# Improving a nanobody against a DUF91 domain-containing protein, one round at a time

The target is a DUF91 domain-containing protein from Candidatus Bathyarchaeota archaeon, and the binder is a nanobody.

Target sequence: MREAVLANPSLIEEGFKPISFEKKVKPGFIDVYGVDSKGRLVVVELKRSPAGREAVLQLARYLESLKGEAGRKIRGILAAPGLRKGAQKMLEKLDMEYKHLDPKLCFETLRKWKHRKISDYFKKTAAD

Starting nanobody, the first parent sequence, numbered straight along the chain: EVQLVESGGGLVQAGGSLRLSCVASGIIIELHWIAWYRQPPGNERDWVATIHGDDIRYADSVKGRFTVSRDNAKNTLYLQMNSLEPEDTATYYCWDYNNLIWGQGTLVTVSS

Structure prediction before any mutation:
Amino acid sequence: MREAVLANPSLIEEGFKPISFEKKVKPGFIDVYGVDSKGRLVVVELKRSPAGREAVLQLARYLESLKGEAGRKIRGILAAPGLRKGAQKMLEKLDMEYKHLDPKLCFETLRKWKHRKISDYFKKTAAD
Amino acid sequence: EVQLVESGGGLVQAGGSLRLSCVASGIIIELHWIAWYRQPPGNERDWVATIHGDDIRYADSVKGRFTVSRDNAKNTLYLQMNSLEPEDTATYYCWDYNNLIWGQGTLVTVSS
Repeated sequence: MREAVLANPSLIEEGFKPISFEKKVKPGFIDVYGVDSKGRLVVVELKRSPAGREAVLQLARYLESLKGEAGRKIRGILAAPGLRKGAQKMLEKLDMEYKHLDPKLCFETLRKWKHRKISDYFKKTAAD
Repeated sequence: EVQLVESGGGLVQAGGSLRLSCVASGIIIELHWIAWYRQPPGNERDWVATIHGDDIRYADSVKGRFTVSRDNAKNTLYLQMNSLEPEDTATYYCWDYNNLIWGQGTLVTVSS
């Protein structure tokens, strides 16, 4: 999923730009750290399977760790193929966002980029 | 030891112009995501503009009046402010998205 977002950041939203991937913060590593079209900080948590409350809480911990340094509200987006019981209500309570992101669309995105032979975007890495 | 230092603020008449500077140390400013923000008296910080490489984005309230530029040799970001209005009165800050560092700010006062 991270590779697909690198290839096409619009999978998250139009105008979204990643600044870094796996950004180290105190409680762990943020999957995607970026900026939206209005200059706001955006933290994205990526899940390959339907996301539960624990993923929402993990995202909330990342946002809280950055809040003091940024001095402003930070957008949190949970990108997953679905939400498990209780996750939607928790996102709403914590003022965080859900983005439906289908693994099939991610594979299609990467397939299109490979046909363009954009080797620099998909350099062989030991990510797997 | 990343540091951002703003300068160039002052008192200006409505309709006037100012150029602010943001001098960076400990980073190469061209390689980072940098923003201008402003904080009107008694209010929250408002986004003004963001620059990275050739990608420059402006808040709707300043489009056409404010211009961001960069001098890579001086490691400095500029904010050219034209057609200033009393509503532009604020302390103006640089922000480095990559390091989460604010500058100290420079005060701009626009009088009627």

Every structure and every verdict below comes from computer modelling of the complex; nothing was measured in a laboratory.

Round 1. The edit L31D, in CDR1, is predicted to be beneficial, so Asp31 joins the parent sequence. Neither the old leucine nor the new aspartate has a lasting contact with the target. Elsewhere, the binder's Tyr37 loses a side-chain hydrogen bond to the backbone of the target's Gly39, and the binder's Arg57 no longer sits close to the like-charged Lys17 of the target. These contacts don't clearly account for the gain. One possibility is that a charged residue is more at ease than a greasy one where no target residue covers it.

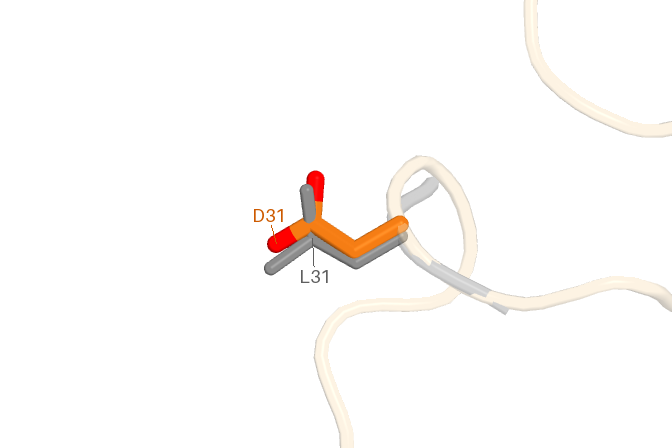
L31D in CDR1, with the old side chain in gray and the new one in orange; the target is shown in blue in these views, but none of its residues is close enough to be drawn here. The close-ups each come from a single predicted structure, whose polar contacts are dashed; the text goes by what most predictions agree on, which may be fewer bonds.

Round 2. T50V/D55E/L100N is computed to be strongly unfavorable against the parent sequence, and all three edits are dropped. In the parent, Thr50 and Asp55 of CDR2 only graze the target's Gly39 and Lys17, while Leu100 of CDR3 rests against the target's Glu69. The model finds no reliable placement for the variant, so its new contacts can't be read. Asparagine is more polar than leucine and may cover Glu69 less well, but the three edits came together and none can be singled out.

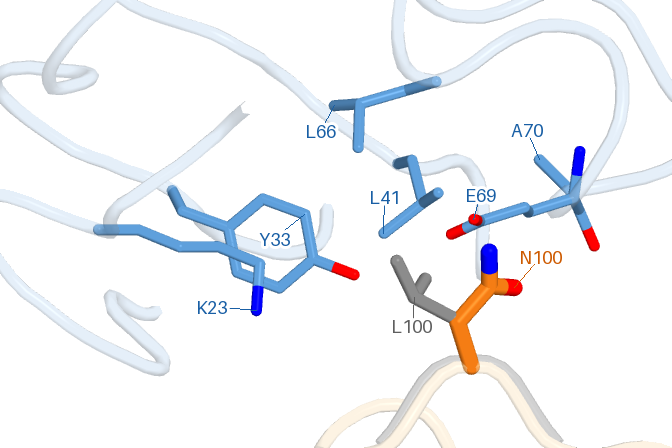
L100N, laid onto the earlier design's pose, near the target's Lys23, Tyr33, Leu41, Leu66, Glu69 and Ala70.

Round 3. The edit W33F, in CDR1, is predicted to be beneficial and is carried forward. Phe33 keeps the contacts Trp33 had, lying against Lys17, Ile19 and Val35 of the target. Around it, Tyr37 regains its hydrogen bond to the backbone of Gly39, and the binder's Asp55 forms a salt bridge with the target's Lys17, although Arg57 again sits near that lysine with the same charge. The smaller ring probably fills this mostly greasy patch well enough while leaving its neighbors room to settle.

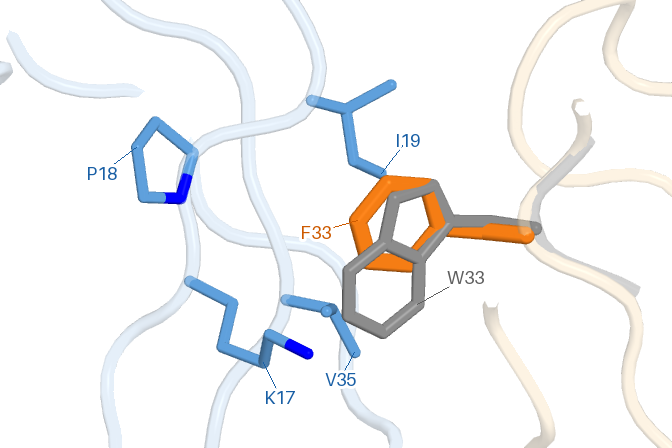
W33F beside the target's Lys17, Pro18, Ile19 and Val35.

Round 4. R57I/Y97L/L100W is computed to be strongly unfavorable, so the parent sequence stays as it was. Arg57 in CDR2 had side-chain hydrogen bonds to the backbone of the target's Gly15 and Asp36. Tyr97 in CDR3 lay against Ile19, Val35, Gly39 and Leu41, with hydrogen bonds from its backbone to Tyr33 and from its side chain to the backbone of Gly39. Leu100 rested against Glu69. No dependable pose emerges for the variant. Isoleucine and leucine can't make the side-chain hydrogen bonds they replace, which may contribute, but the edits aren't separated here.

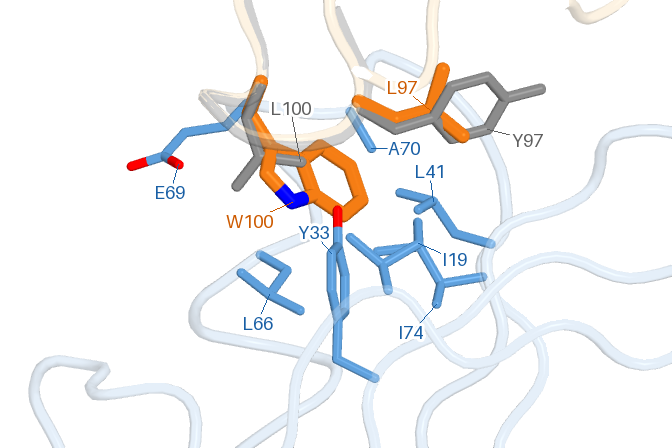
Y97L and L100W, laid onto the earlier design's pose, near the target's Ile19, Tyr33, Leu41, Leu66, Glu69, Ala70 and Ile74.

Round 5. Y97K, tried alone, is predicted to be strongly deleterious and is not kept. The binder is now modelled in a different place on the target. There Lys97 forms salt bridges with the target's Asp31 and Glu45, and its side chain hydrogen-bonds to Tyr62 and to the backbone of Phe29, whose side it also touches. The tyrosine's old contacts with Ile19, Val35, Gly39 and Leu41 are gone. A likely reason is that a charged, non-aromatic chain suits that greasy patch poorly, and the new charge pairs don't make up for leaving it.

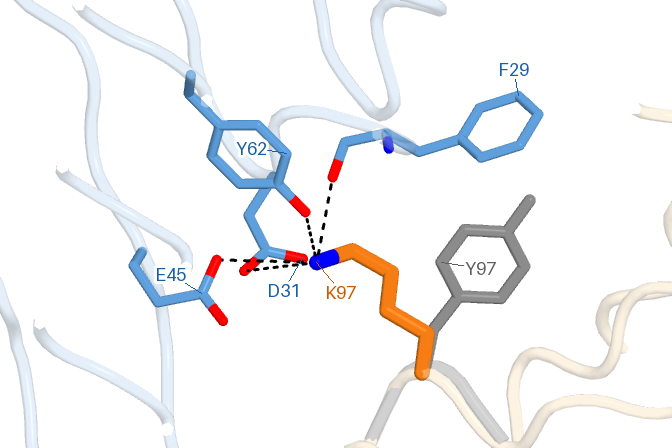
Y97K in its new pose, with the old binder laid onto it, near the target's Phe29, Asp31, Glu45 and Tyr62.

Round 6. The set F33Y/D55I/Y97L is computed to be strongly unfavorable, and the parent sequence is unchanged. Before the edits, Phe33 covered Lys17, Ile19 and Val35, Asp55 held its salt bridge with Lys17, and Tyr97 had the contacts described in round 4. Afterward the modelled interface is too uncertain to interpret. Isoleucine carries no charge to pair with Lys17, and leucine has no hydroxyl for Gly39, so either change could plausibly hurt; the round can't say which does.

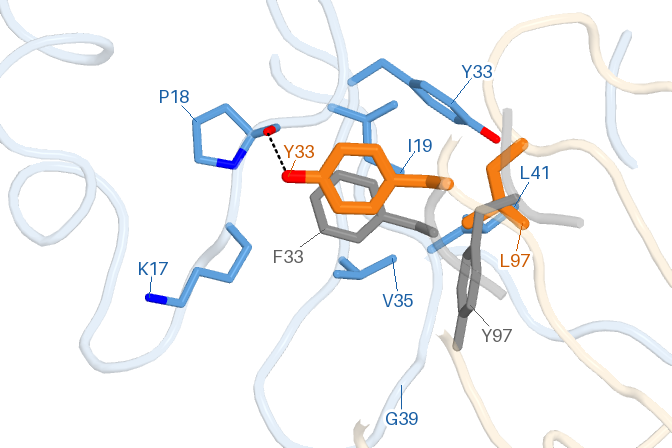
Y97L and F33Y near the target's Lys17, Pro18, Ile19, Tyr33, Val35, Gly39 and Leu41.

Round 7. F33G/Y97R/L100I is predicted to be strongly deleterious, and none of it is retained. These edits replace the CDR1 phenylalanine over Lys17, Ile19 and Val35, the CDR3 tyrosine over Ile19, Val35, Gly39 and Leu41, and the leucine against Glu69. Again the model can't place the variant with confidence. Glycine has no side chain with which to cover the target, and arginine brings charge to a greasy area, so a loss is unsurprising, though its source among the three remains open.

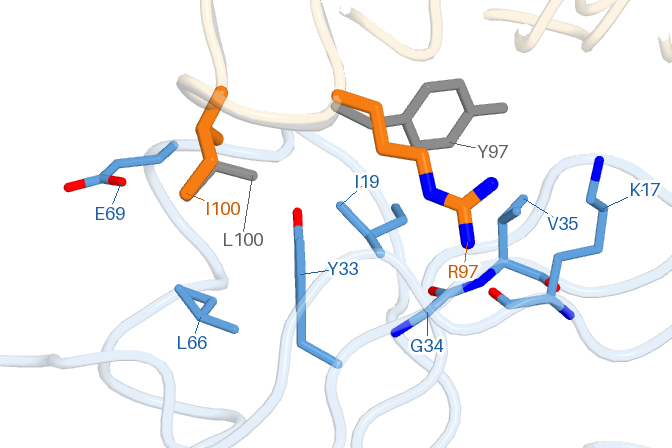
Y97R and L100I, laid onto the earlier design's pose, near the target's Lys17, Ile19, Tyr33, Gly34, Val35, Leu66 and Glu69.

Round 8. D54G, a single edit in CDR2, is computed to be neutral, and the parent sequence keeps its aspartate. Neither Asp54 nor Gly54 has a lasting contact with the target, which fits the lack of effect. The only change noted is at a distance, where the binder's Trp95 now also lies against the target's Glu69.

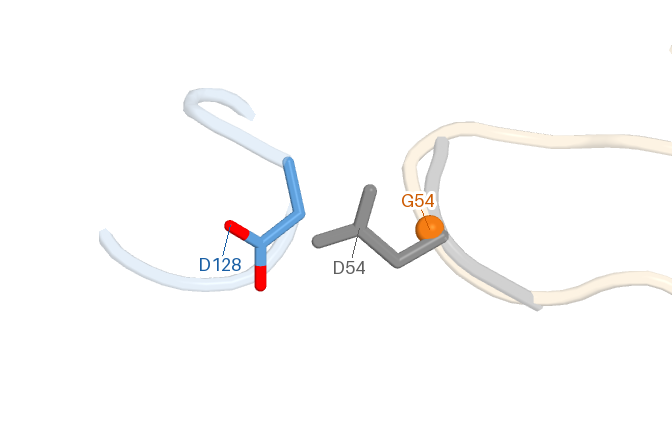
D54G in CDR2, with the target's Asp128 drawn.

Round 9. With R57V/Y97F/N98S, the prediction is strongly deleterious, and the parent sequence stands. Arg57 loses the side chain that hydrogen-bonds to the backbone of Gly15 and Asp36. Phe97 keeps an aromatic ring but lacks the hydroxyl that reached the backbone of Gly39. Asn98 had only slight contact with Ile19 and Lys23. The variant has no trustworthy pose. Lost hydrogen bonding may be part of the cause, but the share of each edit is unknown.

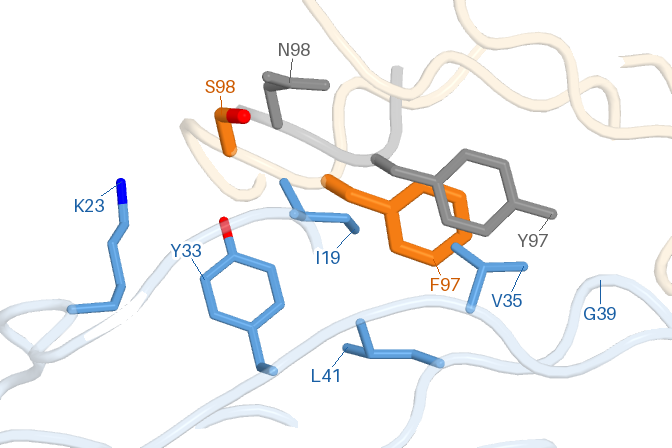
Y97F and N98S near the target's Ile19, Lys23, Tyr33, Val35, Gly39 and Leu41.

Round 10. H52G/D54G/N99T is predicted to be beneficial, and all three edits enter the parent sequence. His52 in CDR2 made only slight contact with Lys17, and Asp54 and Asn99 had no steady contact; the replacements have none either. The differences lie elsewhere. Trp95 gains a side-chain hydrogen bond to the backbone of Glu69, and Tyr37 and Trp102 now lie against Gly71, while Tyr37 loses its hydrogen bond to Gly39 and Asp55 its salt bridge with Lys17. The smaller CDR2 side chains may let the binder settle slightly differently. D54G alone was neutral, but the benefit can't be assigned within the set.

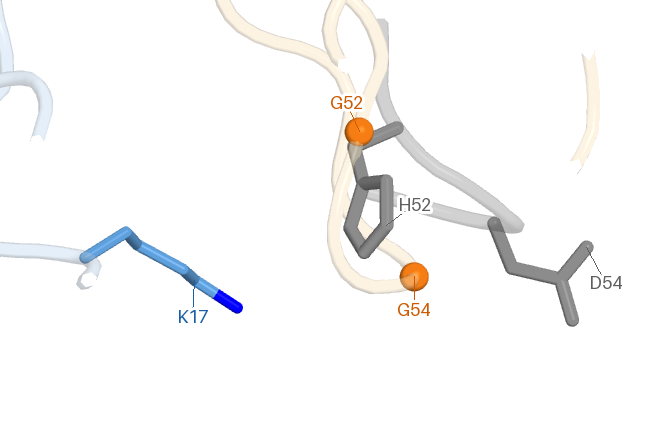
H52G and D54G in CDR2 near the target's Lys17.

Round 11. R57Y is computed to be unfavorable and is set aside. Tyr57 lies against Ser37, Lys38 and Gly39 but loses arginine's hydrogen bonds to the backbone of Gly15 and Asp36. Asp55 regains its salt bridge with Lys17, and Tyr37 and Leu100 pick up contacts with Ala70 and Leu66. Against that, Trp47 and Tyr97 no longer rest on Gly39, and Trp95 loses its hydrogen bond to Glu69. The bulky ring probably crowds its neighbors.

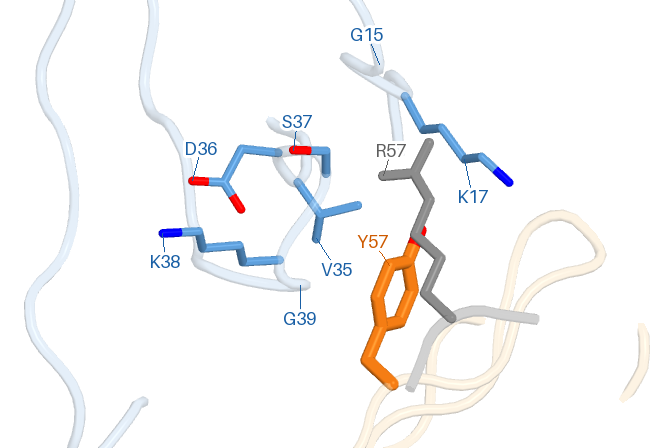
R57Y near the target's Gly15, Lys17, Val35, Asp36, Ser37, Lys38 and Gly39.

Round 12. The same position is tried with R57Q, which is predicted to be neutral, so Arg57 stays. Gln57 touches Ser37 only lightly and makes neither of arginine's hydrogen bonds, yet Asp55 recovers its salt bridge with Lys17. Removing a positive charge beside that lysine may offset what is lost, without the bulk of a tyrosine.

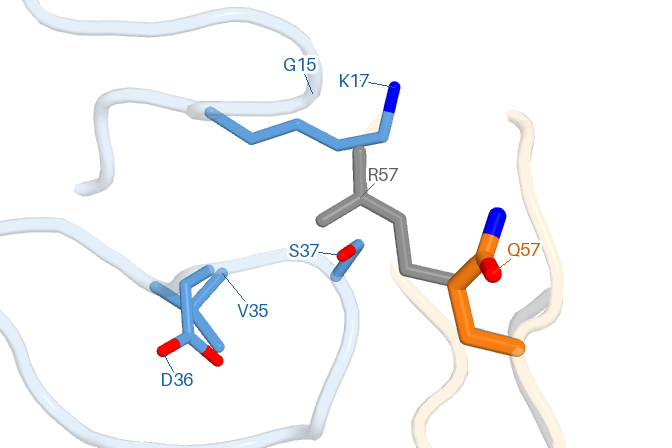
R57Q near the target's Gly15, Lys17, Val35, Asp36 and Ser37.

Round 13. F33M is computed to be unfavorable and is not carried forward. Met33 still lies against Ile19 and Val35 but gives up the contact with Lys17. Methionine is greasy but not aromatic, and its flexible chain probably covers this patch less completely than the phenylalanine ring.

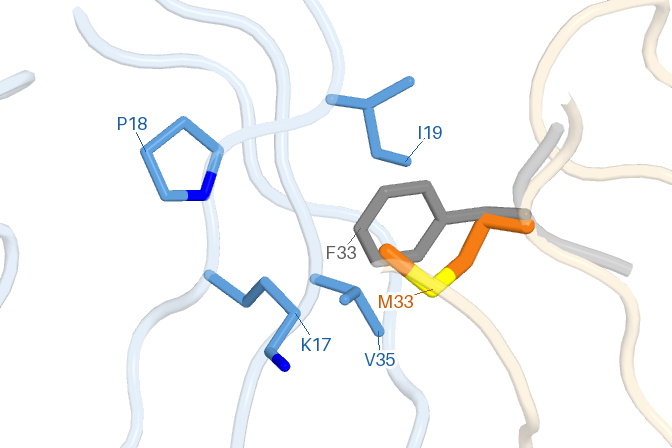
F33M beside the target's Lys17, Pro18, Ile19 and Val35.

Round 14. W95K, a lone edit in CDR3, is predicted to be strongly deleterious, and Trp95 remains. The tryptophan lies against Leu41 and Ala70 of the target and hydrogen-bonds through its side chain to the backbone of Glu69. With lysine, the model no longer gives a pose worth reading. A slim, charged chain is likely a poor substitute for a broad aromatic one against Leu41 and Ala70.

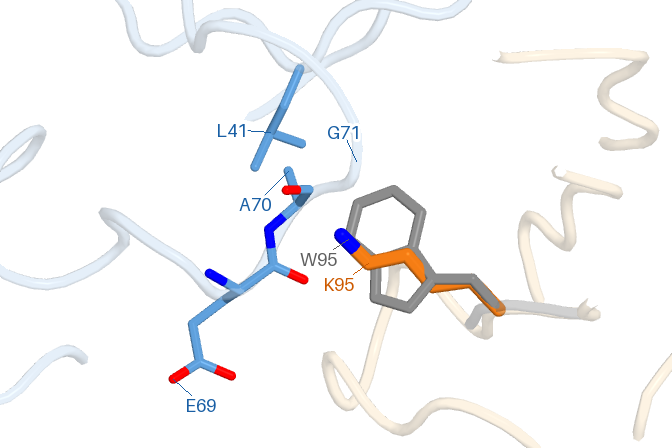
W95K, laid onto the earlier design's pose, near the target's Leu41, Glu69, Ala70 and Gly71.

Round 15. R57K/N98L/L100I is computed to be strongly unfavorable, leaving the parent sequence as it was. Lys57 keeps arginine's charge but not its shape, Asn98 had been hydrogen-bonding through its backbone to Lys23, and Leu100 rested against Glu69. The variant can't be placed reliably. Since all three edits are fairly modest in character, the contacts offer no clear reason for so large a loss.

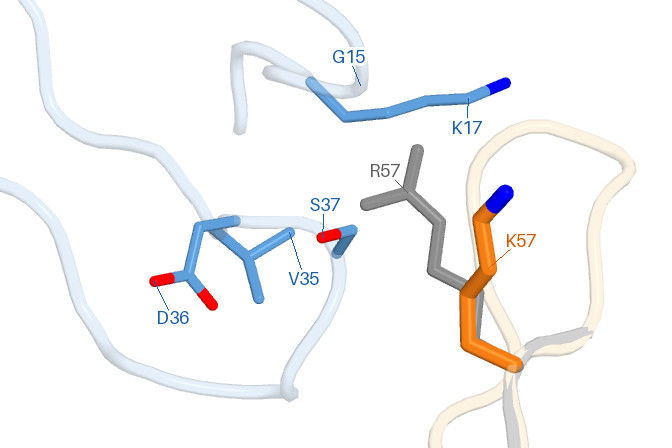
R57K, laid onto the earlier design's pose, near the target's Gly15, Lys17, Val35, Asp36 and Ser37.

Round 16. D55G is predicted to be neutral, and the aspartate is kept. Gly55 only skims Lys17, where Asp55 had lain against it. Tyr37 regains its hydrogen bond to the backbone of Gly39, and the backbones of Arg45 and Gly52 gain hydrogen bonds to Arg72 and Lys17. Trp95 and Trp102 lose theirs to Glu69, and Tyr37 leaves Gly71. These gains and losses may roughly cancel.

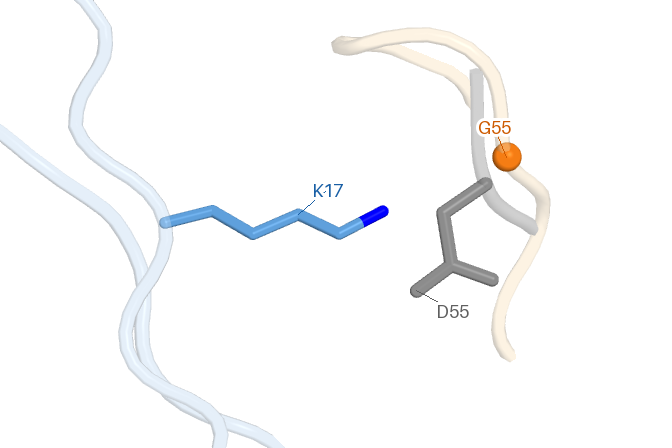
D55G in CDR2 near the target's Lys17.

The best design overall is the parent sequence from round 10, carrying L31D/W33F/H52G/D54G/N99T, and it is computed to be strongly favorable relative to the start: EVQLVESGGGLVQAGGSLRLSCVASGIIIEDHFIAWYRQPPGNERDWVATIGGGDIRYADSVKGRFTVSRDNAKNTLYLQMNSLEPEDTATYYCWDYNTLIWGQGTLVTVSS

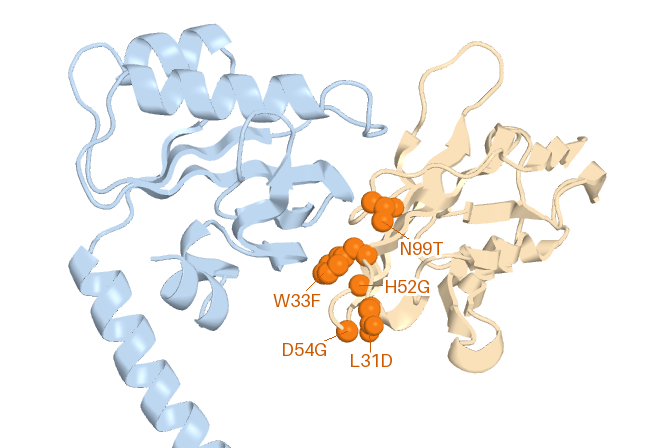
The whole final complex, with the target in pale blue, the binder in pale orange, and the side chains that differ from the start as orange spheres.

What does this target want from a binder? The predictions favor aromatic side chains over its greasy strand surface. At position 33, phenylalanine is preferred to tryptophan and methionine. At 97, tyrosine is the safest choice: lysine fails alone, while leucine, arginine and phenylalanine were seen only in failing sets. Tryptophan at 95 covers Leu41 and Ala70, and lysine there is strongly disfavored.

Position 57, beside Lys17, accepts arginine or glutamine but not tyrosine. Position 55 tolerates aspartate or glycine, so a negative charge near Lys17 isn't essential. Aspartate is favored over leucine at 31, and small residues at 52 and 54 with threonine at 99 work as a set.

Leu100 and Asn98 are best left alone, though with less certainty, because their replacements were only ever tested in company. Tyr37, Trp47 and Trp102 also line the interface but were never varied. The predictions advise against putting lysine in the aromatic CDR3 positions, and against changing several contact residues at once, which in these rounds cost the pose and hid the cause.